# Mutating a minibinder against a Micrococcales thioesterase family protein

The target is a thioesterase family protein from Micrococcales, or possibly one domain of it.

Target sequence: MNASVPTAAEVGQLVCVGEGEVQSGQIDENGHLNVIRYLDIQARATTVACGEYGLDLSYPAECGMGLFSVDHHARYLRELRLGDAYRVHVRLLGASVTGLHTMAYMVGIAGGEVVSTLESLLLNVDLETRRVTRLRSDRAERVAAGLRRDSALPWTSATCSSIRLRGRPLIDLPH

Starting sequence of the 71-residue minibinder: MREFEVKFKHNGKDYRLRIIFNGNRFRLTLEDEDGKVRLTFYFRLFDDVDPEEMEAIIKNYIEFMLDFFSQ

Predicted structure:
């Protein structure tokens, strides 16, 4: 499948939720950013993005719940080298009563293009029972607002067909 | 197409990590002791990755997963 990748300018319409510079401890034997580090950087940024909805560190402490990543699709488009600066932006693609569907975009500053993406399915889990449960209603309202904002952006990018939200949608989206 | 399988214990339960790969893509699944898939990762690496690089990346990721579950 030939999935489209948005431009750095398009991605820049999303709030920046991660930034950094490739460090010596993050490179492989060829001097390039290790592929596991792309994943780690984008997963951390996804967690930061969820803070907008109150689904960050405060959520487990206040509600006894947390978001768990269960499905991922990672793409690696361009290599980064020691000292290369990057930004990460996250788009909320969809949400249900039990989960979030997100896309992280990692942008190389010097090259001005998306270097990697991380598509994720996050499930809301009750930490005591370890079972999937509904988002707390106040958090779900904030997620719904974020989804309306992100869904208004005119650009798209292809998603992995195997990553699908389950449960009742929080809002109805076209498509 | 090639594959790896790694079995491990976590919190007294048995798990199975299965990796299937071809070209620049690999799919990793984590199954619990009942055979239920708990996690799925899909990877599409750089277009020019060669087979030795692919295997090294997969082995590093397996080590990362095993370290995560050893806590």
């Amino acid at each position: 499948m030939n999935a489209s990748v948005p431009t750095a300018a398009e991605v820049g319409q999303l709030v920046c939720v991660g930034e950094g510079e490739v460090q010596s401890g993050q490179i492989d034997e060829n001097g390039h950013l290790n592929v596991i580090r792309y994943l780690d950087i984008q997963a951390r940024a996804t967690t930061v993005a969820c803070g907008e909805y109150g689904l960050d560190l405060s959520y487990p402490a206040e509600c006894g719940m947390g978001l768990f990543s269960v499905d991922h699709h990672a793409r690696y488009l361009r290599e980064l080298r020691l000292g290369d600066a990057y930004r990460v932006h996250v788009r909320l693609l969809g949400a249900s009563v039990t989960g979030l569907h997100t896309m992280a975009y990692m942008v190389g500053i010097a090259g001005g293009e998306v270097v990697s993406t991380l598509e994720s399915l996050l499930l809301n889990v009750d930490l005591e029972t370890r079972r999937v449960t509904r988002l707390r209603s106040d958090r779900a309202e904030r997620v719904a607002a974020g989804l309306r904002r992100d869904s208004a952006l005119p650009w798209t990018s292809a998603t992995c067909s195997s990553i699908r939200l389950r449960g009742r949608p929080l809002i109805d989206l076209p498509h | 197409m090639r594959e790896f399988e790694v079995k491990f214990k976590h919190n007294g339960k048995d798990y199975r990590l299965r990796i299937i790969f071809n070209g620049n893509r690999f799919r990793l699944t984590l199954e619990d002791e009942d055979g239920k898939v708990r996690l799925t990762f899909y990877f599409r690496l750089f277009d020019d990755v060669d087979p030795e690089e692919m295997e090294a990346i997969i082995k590093n990721y397996i080590e990362f997963m095993l370290d995560f579950f050893s806590q």

The site comprises a target strand running from Ser69 to Tyr76, the loop after it, and a helix bearing Val35, Ile36, Tyr38 and Leu39. The binder pairs its fourth strand with the target strand and sets its helix against the target helix. All structures and binding changes here come from computational prediction, not from measurement.

## Step 1: F41Y/R44Q

In the binder's pairing strand, Phe41 rests on target His72, while Arg44 makes backbone hydrogen bonds with target Ala74 and Tyr76 and lies against the like-charged Arg75. The double mutant is expected to be a much weaker binder. It has no reliable modelled placement, so the loss cannot be assigned to either the added hydroxyl or the glutamine.

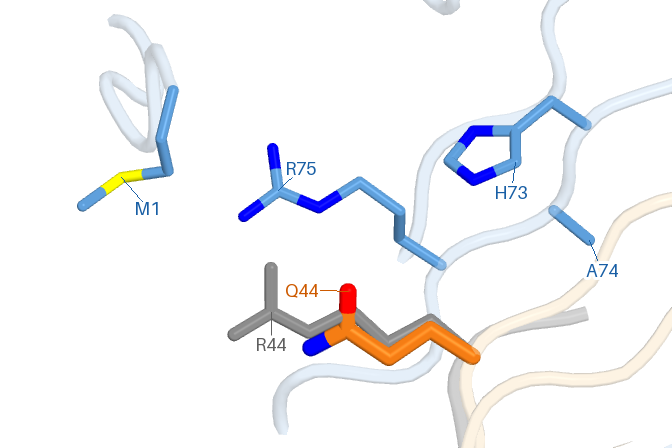
R44Q near target His73, Ala74 and Arg75, with the old side chain gray, the new one orange and target residues blue. These views use one predicted model apiece and draw its polar contacts as dashes; some don't hold up in repeat predictions, and the text doesn't count them.

## Step 2: R38E

Binder Arg38, in the same strand, only grazes target Val70. With glutamate here, the design is expected to bind far more weakly, and the model cannot dock it with confidence. So light a contact does not explain this, although the charge reversal might disturb the binder's own sheet.

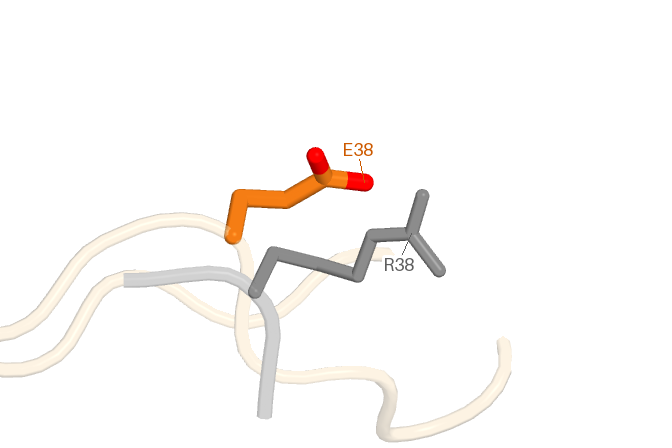
R38E, with no target residue near enough to draw.

## Step 3: N60Q

Asn60, on the binder helix, brushes target Ile36. Lengthening it to glutamine gives what is expected to be a stronger binder, and this becomes the current lead. Gln60 hydrogen bonds to target Asn34, probably because the extra methylene brings its amide within reach. Binder Tyr61 also gains hydrogen bonds to target Tyr76 and the Val35 backbone.

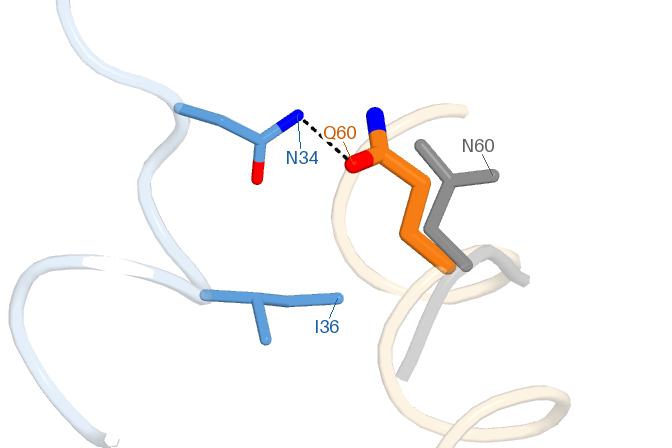
N60Q beside target Asn34 and Ile36.

## Step 4: F46H

Binder Phe46, in the loop after the pairing strand, lies against target Tyr76, Leu77, Arg78 and Glu79. The histidine variant is expected to be a much weaker binder than the current lead. No dependable complex emerges, plausibly because a smaller, polar ring is a poor substitute for phenyl on this broad surface.

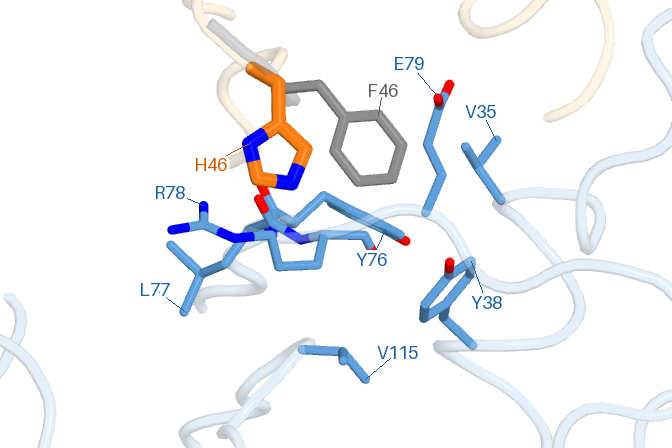
F46H laid onto the earlier design's pose, near target Tyr38, Tyr76, Leu77, Arg78 and Glu79.

## Step 5: L39V

Binder Leu39, a strand residue, sits against target Val70. Predicted binding is essentially unchanged with valine, and the current lead stays. Val39 only skims target Ser69, Val70 and His72, which suggests that close packing here contributes little.

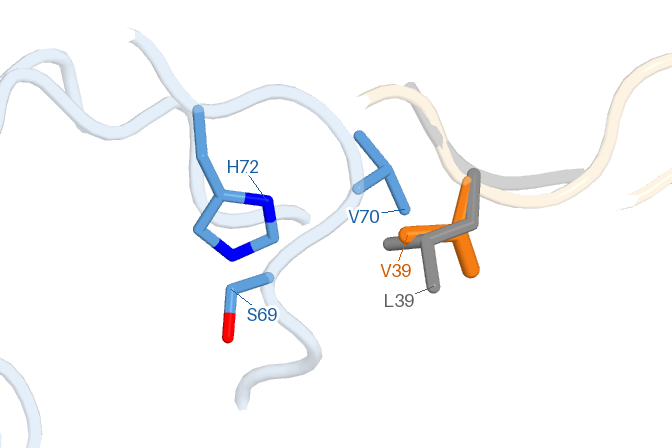
L39V beside target Ser69, Val70 and His72.

## Step 6: R38E/F46Y

Binder Arg38 lightly touches target Val70, and binder Phe46 covers the target from Tyr76 to Glu79. A far weaker binder is expected from this pair, and its position on the target is uncertain. R38E alone has the same effect, so the step says little about tyrosine at position 46.

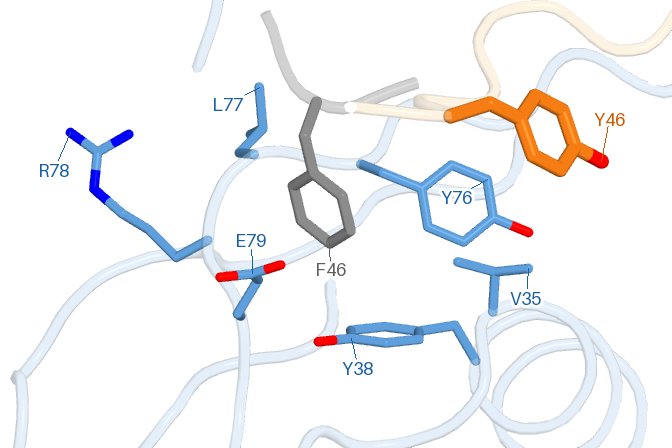
F46Y laid onto the earlier design's pose, near target Tyr38, Tyr76, Leu77, Arg78 and Glu79.

## Step 7: L45Y/Q60Y

The binder's loop residue Leu45 leans on target Tyr76, and its Gln60 hydrogen bonds to target Asn34. With tyrosine at both positions, the design is expected to be a much weaker binder. Tyr45 contacts target Val35 and Tyr76, and Tyr60 spreads over Asn34, Val35 and Ile36, but the hydrogen bonds from binder positions 60 and 61 disappear. Two bulky rings may crowd the area around Val35, though their effects cannot be separated.

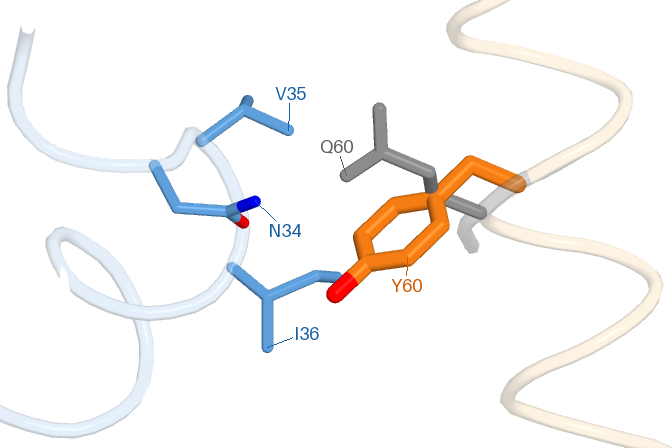
Q60Y beside target Asn34, Val35 and Ile36.

## Step 8: R44E/Y61F

Binder Arg44 lies against target Arg75. Tyr61, on the binder helix, packs against target Val35, Ile36 and Leu39 and hydrogen bonds to Tyr76 and the Val35 backbone. The double mutant is expected to be a stronger binder and takes over as the current lead.

Glu44 preserves the backbone pairing, forms a salt bridge with target Arg75 and hydrogen bonds to His73. Phe61 gives up the hydroxyl's bonds but stays on target Ile36 and Leu39. Elsewhere, binder Thr40 gains a hydrogen bond to target Asp71, Gln60 reaches Ile36, and Phe64 reaches Leu39. Turning repulsion into attraction is an appealing explanation, as is a plain phenyl on aliphatic side chains, but neither mutation is tested alone.

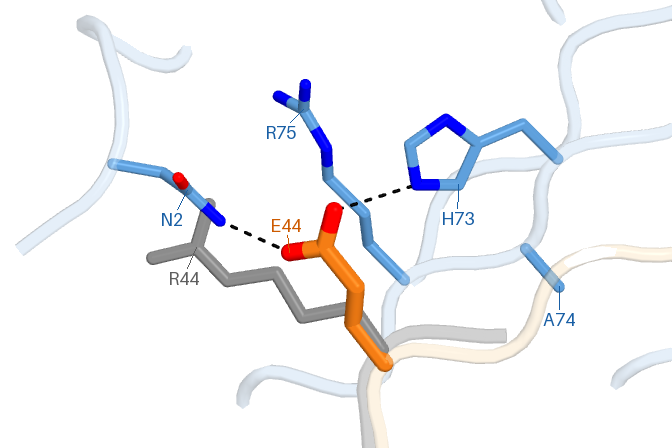
R44E beside target His73, Ala74 and Arg75.

## Step 9: L45F

Binder Leu45 rests on target Tyr76. Phenylalanine in its place is expected to make a weaker binder. The ring touches both Val35 and Tyr76 of the target, while binder Phe68 loses contact with target Arg44. Like the earlier tyrosine, it may be too bulky and shift the binder.

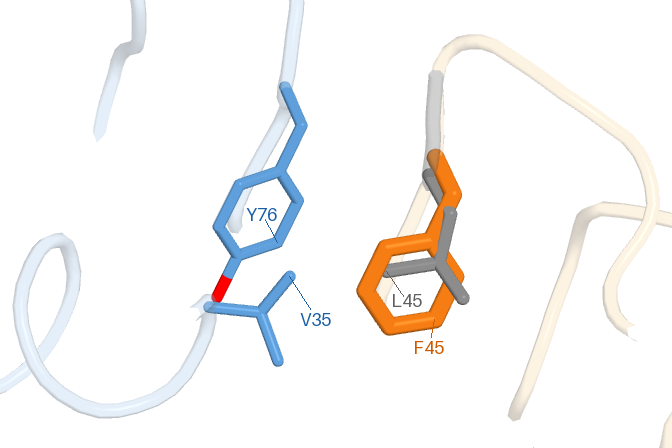
L45F beside target Val35 and Tyr76.

## Step 10: F46H

In the current lead, binder Phe46 touches target Tyr38 as well as Tyr76 through Glu79. Histidine is again expected to give a much weaker binder. This time there is a modelled complex, in which His46 hydrogen bonds to target Glu79 and the Tyr76 backbone but packs only against Leu77 and Glu79. Binder Gln60, Phe61 and Phe68 also lose packing contacts. The new polar bonds apparently cannot replace the phenyl ring's wider coverage.

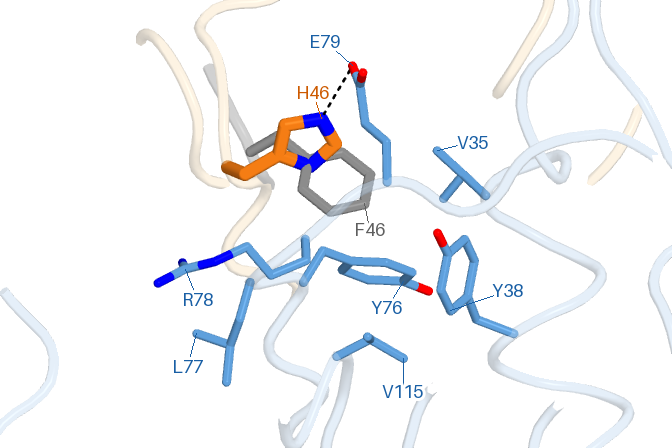
F46H near target Tyr38, Tyr76, Leu77, Arg78 and Glu79.

## Step 11: L45E

This mutation puts a carboxylate where binder Leu45 meets the ring of target Tyr76. The result is expected to be a far weaker binder, with no trustworthy docked structure. Stripping water from a charge in a largely nonpolar spot is probably costly.

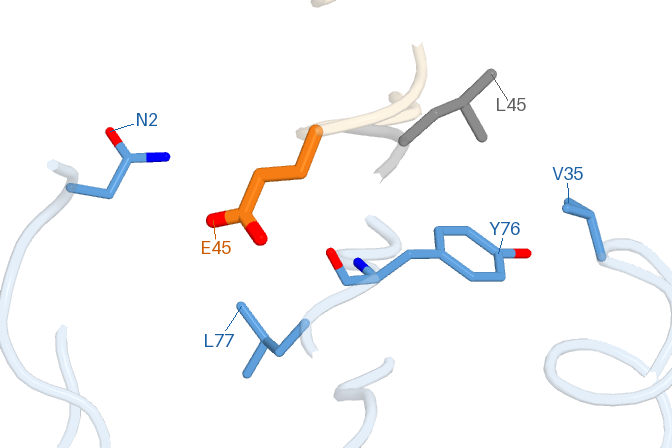
L45E laid onto the earlier design's pose, near target Val35, Tyr76 and Leu77.

## Step 12: L45N/F69M

Binder Leu45 contacts target Tyr76, while Phe69, at the end of the binder helix, grazes target Ser69 and His72. Expected binding falls sharply, and the model settles on no clear arrangement. A polar residue at position 45 is the likelier cause, given L45E, but the methionine may contribute.

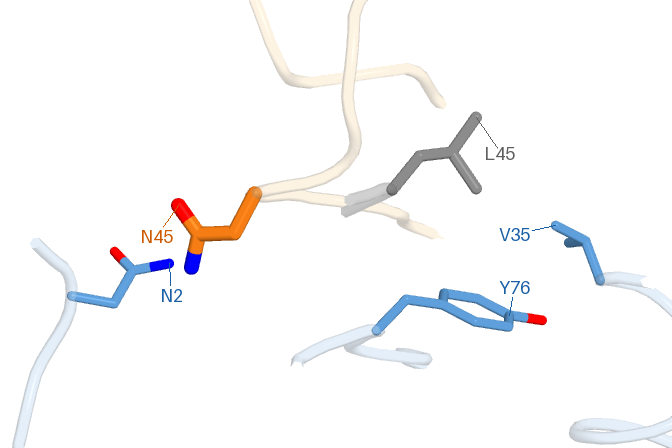
L45N laid onto the earlier design's pose, near target Val35 and Tyr76.

## Step 13: F41M/F43H

Both binder phenylalanines project from the pairing strand onto target Leu39, with Phe41 also touching His72 and Phe43 touching Ala74. The variant is expected to be a comparable binder and is not carried forward. Met41 keeps the same partners, while His43 leaves target Leu39, stays on Ala74, and packs against and hydrogen bonds to Tyr76. Binder Thr40 loses hydrogen bonds to target Asp71 and His72, and Gln60 loses its bond to Asn34, so gains and losses may cancel.

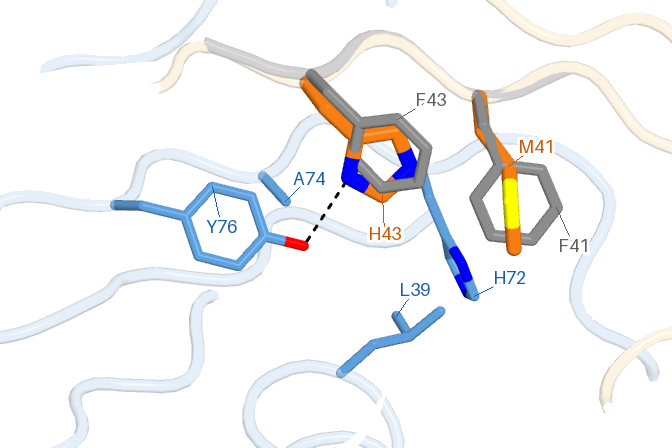
F41M/F43H among target Leu39, His72, Ala74 and Tyr76.

## Step 14: F69L

Binder Phe69 has only glancing contact with target Ser69 and His72. Leucine leaves expected binding about where it was, and the current lead is kept. Leu69 has no persistent target partner, and binder Phe68 slips off target Ala43 and Arg44, suggesting that these peripheral contacts matter little.

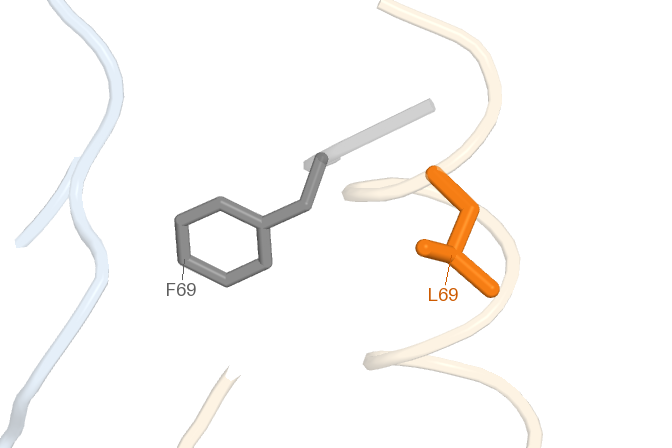
F69L with the old binder laid onto the new pose and no target residue near enough to draw.

## Step 15: V49L

Val49, in the binder loop leading toward the helix, makes no lasting contact with the target. The leucine variant is expected to be a stronger binder and becomes the current lead. Leu49 has no lasting target contact either, and the Thr40, Gln60 and Phe64 contacts gained in step 8 disappear. The interface contacts do not explain the gain; better packing within the binder is one possibility.

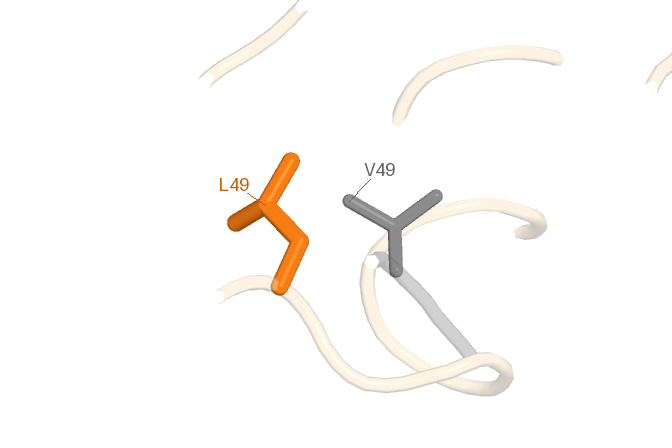
V49L, with no target residue near enough to draw.

## Step 16: Y42H/F64R

Binder Tyr42 pairs through its backbone with target His72 and Ala74 and lies against His73, while Phe64, on the binder helix, rests on target Ile36. Neither a stronger nor a weaker binder is expected, so the current lead stands. His42 retains the tyrosine's contacts, and Arg64 stays on Ile36 while adding a salt bridge to target Asp40. That exposed ion pair may merely compensate for the lost ring.

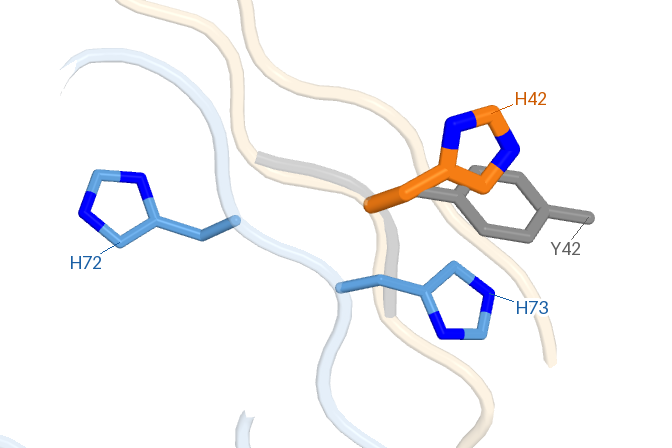
Y42H beside target His72 and His73.

## Step 17: Y42H

Here only binder Tyr42 changes, where it pairs with target His72 and Ala74 and packs against His73. The variant is expected to be about as strong a binder as the current lead and is not adopted. His42 keeps all these contacts, probably because backbone bonds and a modest ring suffice. This also implies that F64R is roughly neutral.

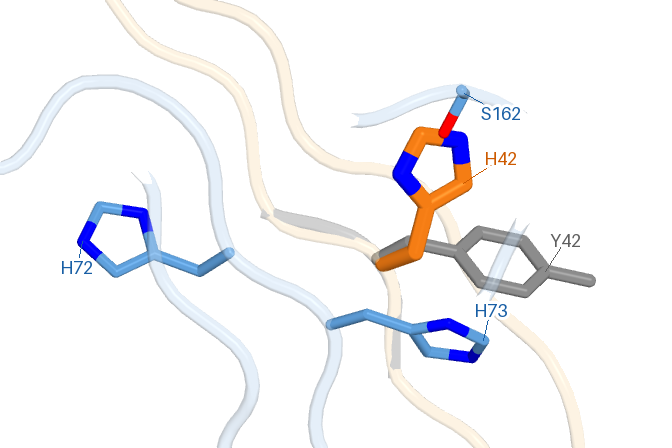
Y42H near target His72, His73 and Ser162.

## The final design: R44E/V49L/N60Q/Y61F

The best design is the one from step 15. It is expected to be a much stronger binder than the starting design, and its interface is modelled with confidence.

Final sequence: MREFEVKFKHNGKDYRLRIIFNGNRFRLTLEDEDGKVRLTFYFELFDDLDPEEMEAIIKQFIEFMLDFFSQ

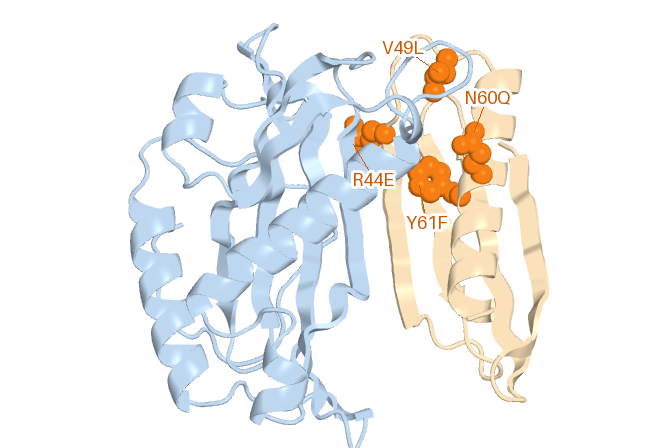
The final complex, with the target pale blue, the binder pale orange and the mutated side chains as orange spheres.

## What this target wants from a binder

The predictions favor a binder strand whose positions 40, 42 and 44 pair through the backbone with target Val70, His72, Ala74 and Tyr76. Glutamate at binder position 44 complements target Arg75, although its benefit is seen only together with Y61F. Binder positions 41 and 43 cover target Leu39, His72 and Ala74 with phenylalanines, and a methionine and histidine pair does about as well.

The binder loop appears most demanding, with leucine favored at position 45 against target Tyr76 and phenylalanine at 46 across Tyr38 and Tyr76 through Glu79. On the binder helix, the predictions favor glutamine at 60 to reach target Asn34, with nonpolar Ile57 and Phe61 over Val35 and Ile36. Leucine at binder position 49 helps without steady target contact, while positions 39, 42, 64 and 69 tolerate the tested replacements without gain.

The predictions argue against glutamate at binder position 38, histidine at 46, and aromatic or polar residues at 45. They also suggest that an added hydrogen bond or salt bridge brings little when it costs well-fitted nonpolar packing.